# Designing a minibinder for a TfoX/Sxy family protein

The target is a TfoX/Sxy family protein from Actinomycetes.

Target sequence: MELLDRVRTLLPDAEEKRMFGGVSFMVEGAMAVAVGPDGLMVRVDRAERESLLDRPGVAEQRMGERVMGGWVRVDAGALAEDAVLREWVGRVVA

Starting minibinder: SLAEIKAFKAALMKILAGNKAPGDRLSKKTKQNLRDLVKEVKANYPQTESVRSFIDMVKGIKSLEMLEDLIGPLSFLEAAQ

Here is the predicted structure of the unmutated complex.
Amino acid sequence: MELLDRVRTLLPDAEEKRMFGGVSFMVEGAMAVAVGPDGLMVRVDRAERESLLDRPGVAEQRMGERVMGGWVRVDAGALAEDAVLREWVGRVVA
Amino acid sequence: SLAEIKAFKAALMKILAGNKAPGDRLSKKTKQNLRDLVKEVKANYPQTESVRSFIDMVKGIKSLEMLEDLIGPLSFLEAAQ
């Protein structure tokens, strides 16, 4: 099952916005997850972000040279297990 | 398309760089520039679902954080191309 469909299953009530080859999921009126062809961006606690970057397949999300402190990118390869994807996506509803 | 991602990201980054308001606020000029961007995109781009989604999200920008939170996914999707 494609990453997008797996995220849909985990966020059934989120509004989806199509974004040029990807989909953004809105939770309570705010963007929470953006799914692309090779992975996703997910909103995380700013205080936890630094430790999360140590996980395999996780990287900073940047806007030009500026690091986005409330987000990480996670490669699709690191999301193969449903329990792992569920833990990432669960952060935006908890 | 990639050309649309690049153009829309560049336009938003220019607007972000021009925002001269404290904290998480958007200046009057920034708000006007976002409205002008909506008009420009409506006039000059095909109204595909992605372009309409972009317009809707720009119209919803009420804070500096929301502006950044639109630019981020565009940067992410550009890099995936």
């Amino acid at each position: 099952m494609e990453l997008l469909d797996r995220v849909r299953t985990l966020l059934p009530d989120a509004e989806e916005k199509r974004m040029f080859g990807g989909v953004s999921f809105m939770v309570e009126g705010a963007m929470a997850v953006a799914v692309g062809p090779d992975g996703l961006m997910v909103r995380v606690d700013r205080a936890e972000r630094e430790s999360l970057l140590d996980r395999p397949g996780v990287a900073e999300q940047r806007m030009g040279e500026r690091v986005m402190g409330g987000w990480v990118r996670v490669d699709a390869g690191a999301l193969a297990e449903d329990a792992v994807l569920r833990e990432w996506v669960g952060r935006v509803v908890a | 398309s990639l050309a649309e991602i690049k153009a829309f990201k560049a336009a938003l980054m220019k607007i972000l760089a021009g925002n001269k308001a404290p904290g998480d606020r958007l200046s009057k000029k920034t708000k006007q520039n976002l409205r002008d961007l909506v008009k420009e995109v409506k006039a000059n781009y095909p109204q595909t679902e992605s372009v309409r989604s972009f317009i809707d999200m720009v119209k919803g920008i009420k804070s500096l954080e929301m502006l950044e939170d639109l630019i981020g996914p565009l940067s992410f999707l550009e890099a995936a191309q």

All structures and effects described here come from computation, not from experiment.

## Helix 4 and the target's arginines

What does the binder replacement Phe76Val do to affinity? Prediction: it reduces it sharply, so the starting design remains the template, the best design so far. In the binder's helix 4, Phe76 rests against the target's Gly36, Leu40, Met41 and Arg73. Valine reaches only Met41, and is probably too short to cover this surface.

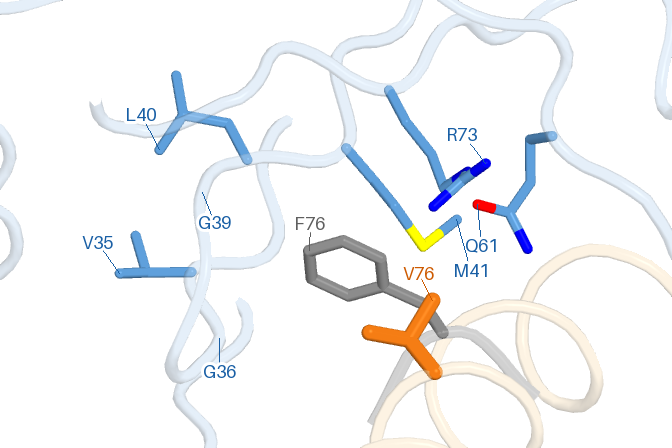
Phe76Val beside the target's Gly36, Leu40, Met41 and Arg73, with the old side chain gray, the new one orange and target residues blue. These views use one predicted model apiece and draw its polar contacts as dashes; the text follows the consensus of the predictions, so the two can differ.

Is Asp69Val an improvement in binding? Prediction: no, a regression. Asp69, also in helix 4, forms a salt bridge with the target's Arg43 and a hydrogen bond to its Trp71. Valine touches Trp71 and the target's Met31 but can make neither polar bond, which likely explains the loss.

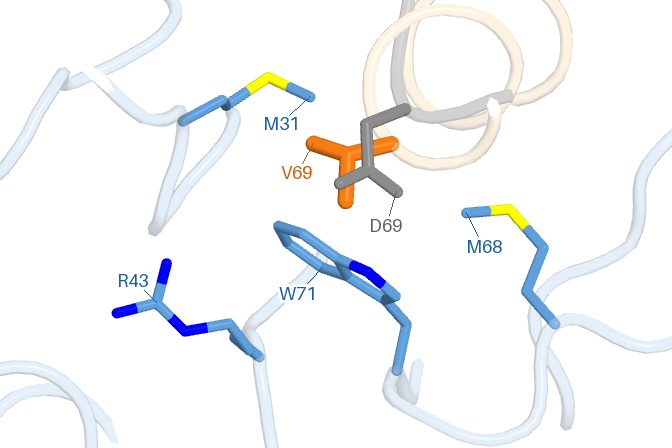
Asp69Val with the target's Met31, Arg43 and Trp71.

Is the interaction likely to be reinforced by Glu68Lys, one position earlier? Prediction: no, likely undermined. The binder's Glu68 lies against the target's Met63 and pairs with its Arg66. Lysine keeps the methionine contact but trades the salt bridge for a positive charge that Arg66 may repel.

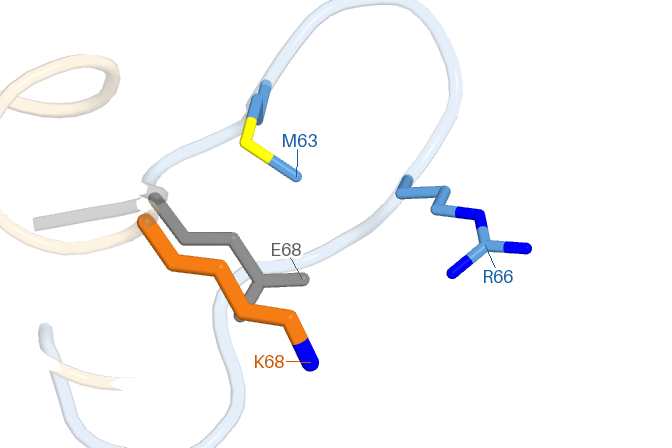
Glu68Lys with the target's Met63 and Arg66.

Would you keep Glu68Arg or drop it? Prediction: drop it; binding suffers. Arginine likewise stays on the target's Met63 and cannot pair with Arg66, while the binder's Met13 loses touch with Met63. Positive charge again seems unwelcome here.

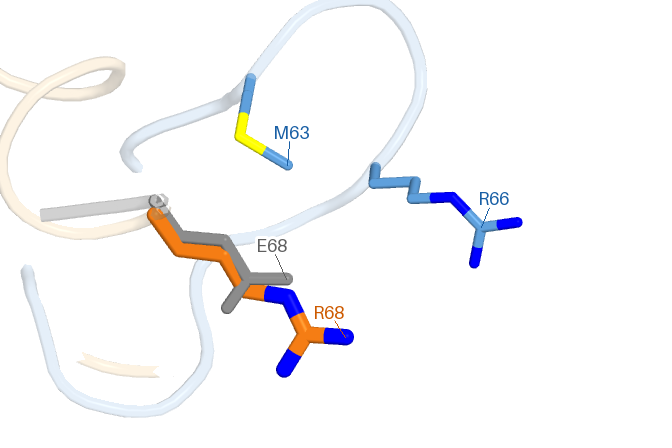
Glu68Arg with the target's Met63 and Arg66.

## Helix 3 and the target's methionines

What is the net effect of Met57Leu? Prediction: a net gain in binding, and this variant becomes the template. In the binder's helix 3, Met57 touches the target's Lys17 and Met19. Leucine retains both and adds the target's Met26 and Met31, suggesting that its branched shape fits this hydrophobic patch more snugly.

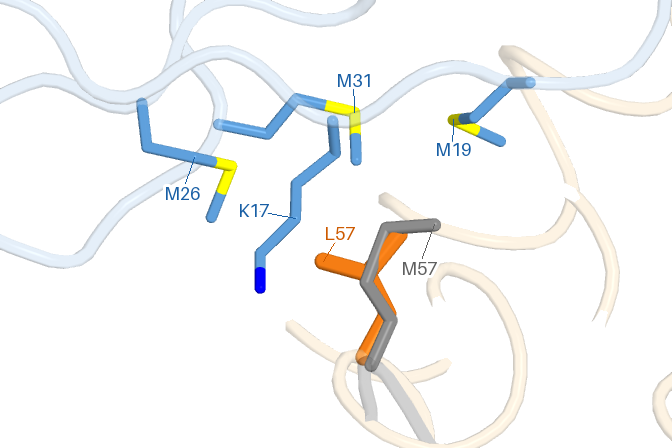
Met57Leu with the target's Lys17, Met19, Met26 and Met31.

## The edge of helix 4 and a binder loop

Does Ser75Tyr help, hurt or make no difference? Prediction: it helps, and it joins Leu57 in the template. Ser75, in helix 4, only grazes the target loop from Gln61 to Met63. Tyrosine lies against Met63 and Gly64 of that loop, where its broad ring plausibly covers surface that serine leaves open.

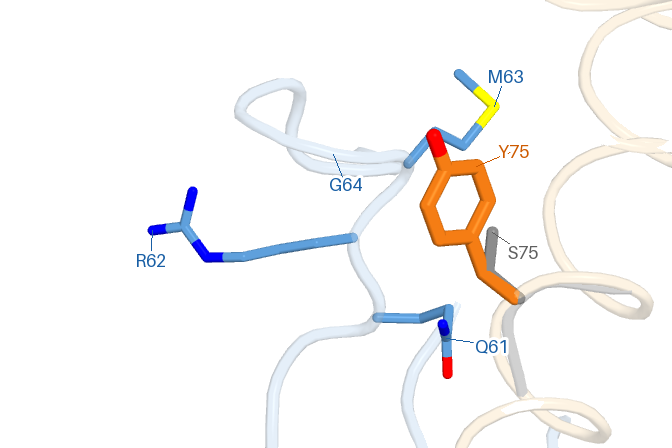
Ser75Tyr with the target's Gln61, Arg62, Met63 and Gly64.

What happens to affinity with Asp24Asn? Prediction: it is left essentially alone, so the template keeps Asp24. Neither side chain makes lasting contact with the target from this binder loop, so removing the charge presumably matters little.

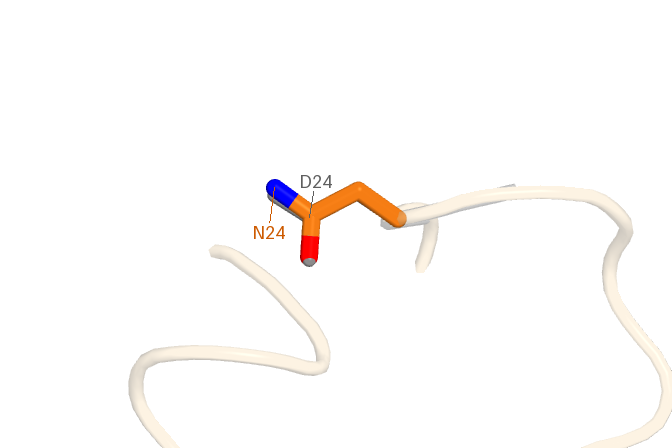
Asp24Asn, with no target residue near enough to be drawn.

Does Glu68Ile improve binding? Prediction: no; binding is neither better nor worse, and Glu68 stays. Isoleucine gives up the salt bridge to the target's Arg66, but holds on to Met63 and adds the target's Met68. Hydrophobic contact may make up for the ion pair. This suggests that lysine and arginine are penalized for their charge, beyond simply losing the bridge.

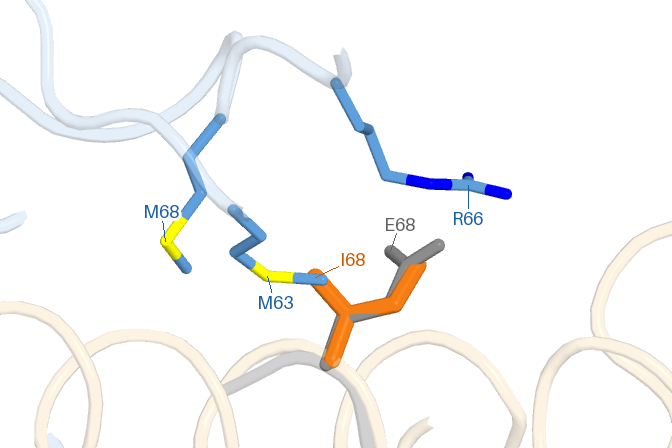
Glu68Ile with the target's Met63, Arg66 and Met68.

## The middle of helix 4

Is Leu70Tyr likely to strengthen the interaction? Prediction: no, it is likely left as is, and the template keeps Leu70. The leucine only brushes the target's Met19 and Met31. Tyrosine settles against the target's Met26 and Met31, but the binder's Leu74 loses contact with Met19, so the changes may cancel.

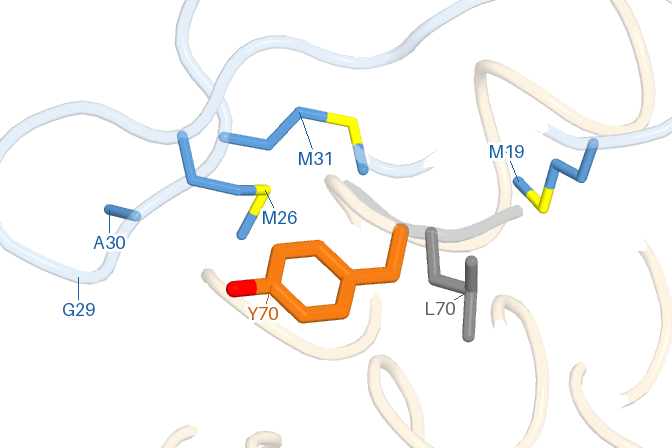
Leu70Tyr with the target's Met19, Met26 and Met31.

Should Asp69Phe be kept or dropped? Prediction: drop it; binding suffers badly. The ring touches the target's Arg43 and Trp71, the same partners as the aspartate, but without the salt bridge or hydrogen bond. Together with the valine result, this implies that the site needs polar bonds, for which hydrophobic bulk is a poor substitute.

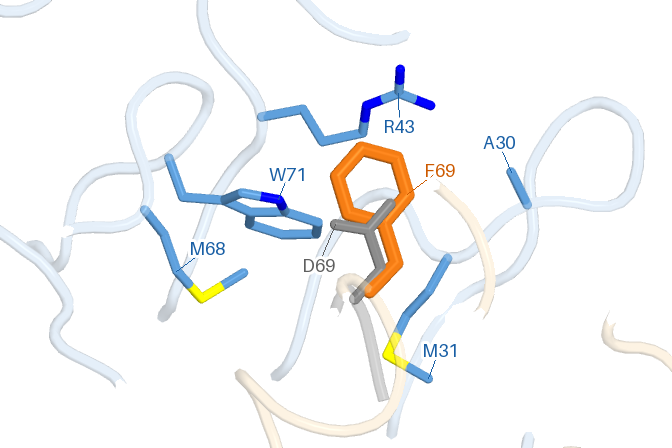
Asp69Phe with the target's Met31, Arg43 and Trp71.

What is the net effect of giving the template Leu70Glu? Prediction: a large net loss in binding. Leucine sits just within reach of the target's Met19 and Met31, whereas the glutamate variant cannot be placed reliably on the target, so its contacts are unknown. Since tyrosine is tolerated, one possible cause is the cost of burying a charge among hydrophobic residues.

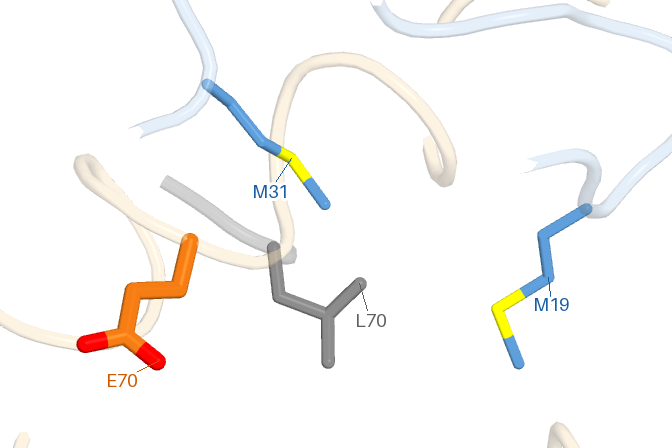
Leu70Glu with the target's Met19 and Met31.

How would you rate Tyr75Asn: helpful, harmful or neutral? Prediction: very harmful. Asparagine makes a hydrogen bond to the backbone of the target's Arg62 but gives up the ring's contacts with Met63 and Gly64. As with serine, a small polar side chain appears to offer this loop less than an aromatic face does.

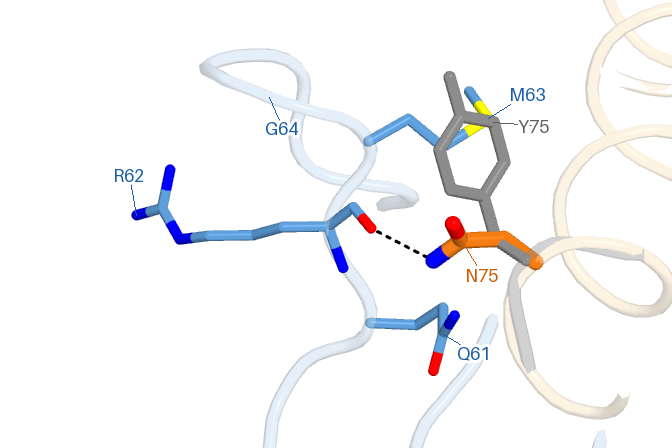
Tyr75Asn with the target's Arg62, Met63 and Gly64.

And what does Ile71Tyr do to affinity? Prediction: it reduces it greatly. Both side chains touch the target's Met63, and the binder's Tyr75 even gains a hydrogen bond to the backbone of the target's Gly64. The contacts do not explain the loss, though the larger ring may be hard to accommodate.

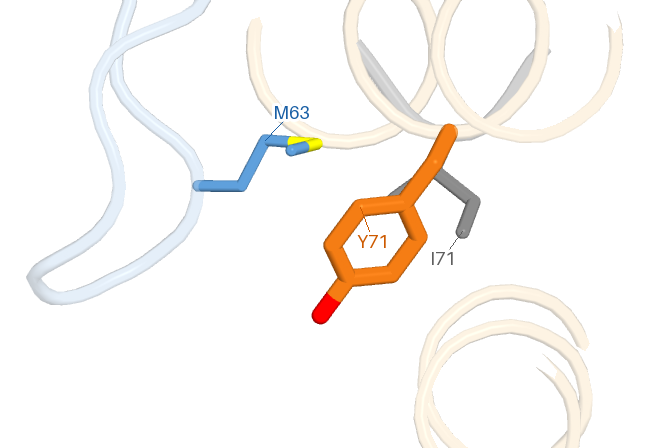
Ile71Tyr with the target's Met63.

## Around the target's Met19 and Phe20

Is Ser50Phe an improvement in binding? Prediction: no, a severe regression. In helix 3, Ser50 touches the target's Met19 and Phe20 and hydrogen-bonds to the Phe20 backbone. Phenylalanine keeps only the side-by-side contact with Phe20, and Glu4 and Phe8 in the binder's helix 1 lose their hold on that residue. The new ring probably crowds the pocket that receives the target's own.

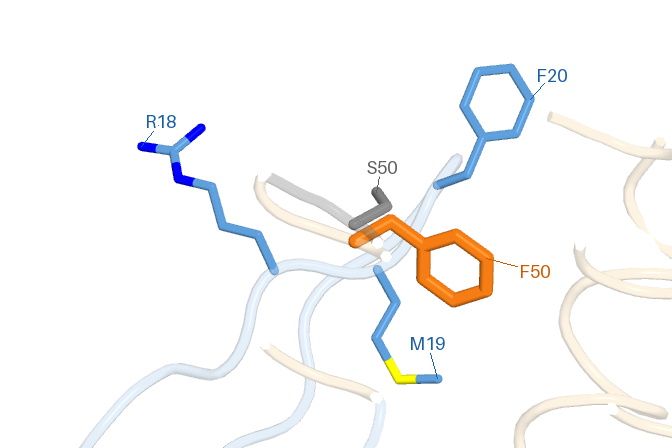
Ser50Phe with the target's Arg18, Met19 and Phe20.

Is the interaction likely to be reinforced by Pro73Leu? Prediction: yes, likely reinforced, and Leu73 enters the template. Pro73, in helix 4, touches the target's Met31, Ala34 and Met41, while leucine keeps only Met31. Elsewhere some contacts fade and others form, including the binder's Leu16 with the target's Met63 and its Ser53 with Met19. The contacts give no clear reason for the gain. Leucine may let the helix settle better, since proline lacks the backbone NH used in helical hydrogen bonding.

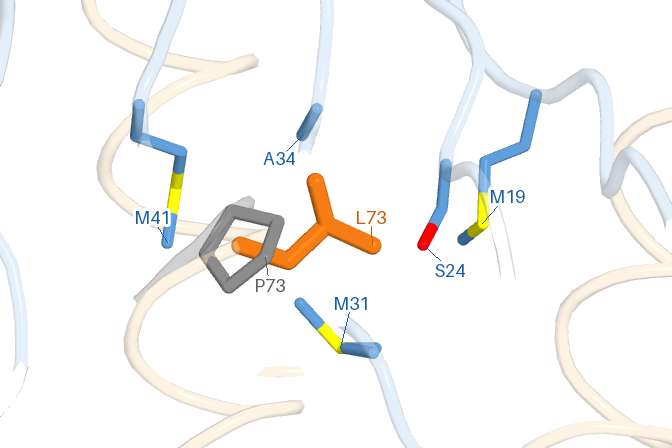
Pro73Leu with the target's Met19, Met31, Ala34 and Met41.

Would you keep Leu77Gly or drop it? Prediction: drop it; binding weakens. Leu77, toward the end of helix 4, lies against the target's Met19 and Phe20, whereas glycine has no persistent contact. The binder's Leu73 and Leu74 now reach Met19, but apparently cannot compensate. Glycine may also loosen the helix.

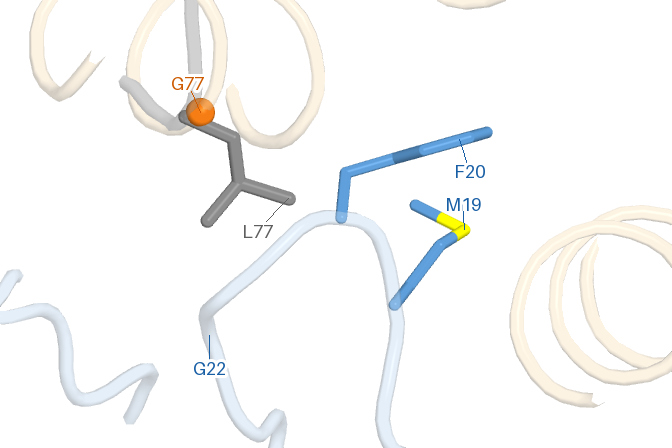
Leu77Gly with the target's Met19, Phe20 and Gly22.

## The interface as a whole

The best design carries Met57Leu, Ser75Tyr and Pro73Leu. It is predicted to bind far better than the starting design, and its interface is modelled with confidence.

Final minibinder: SLAEIKAFKAALMKILAGNKAPGDRLSKKTKQNLRDLVKEVKANYPQTESVRSFIDLVKGIKSLEMLEDLIGLLYFLEAAQ

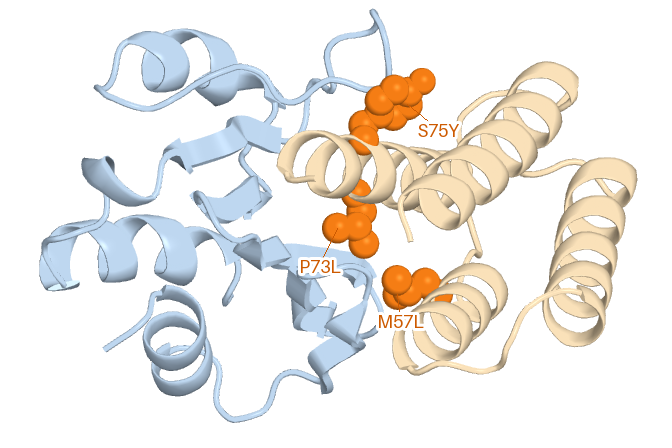
The final complex, with the target pale blue, the binder pale orange and the side chains that differ from the start as orange spheres.

What does this target want from a binder? The predictions favor hydrophobic cover for its methionines and Phe20. On the binder, that means leucine at 57, 73 and 77, a large side chain such as phenylalanine at 76, and tyrosine at 75 against the target's Met63 and Gly64. Position 70 accepts leucine or tyrosine, while 71 does better with isoleucine than with tyrosine.

They also favor well-placed polar groups: the binder's Asp69 for the target's Arg43 and Trp71, and a small hydrogen-bonding serine at 50 beside the target's Phe20. Binder position 68 takes either glutamate or isoleucine.

The predictions argue against positive charge at binder position 68, glutamate at 70, hydrophobic replacements at 69, extra bulk at 50 or 71, and small side chains at 75, 76 or 77.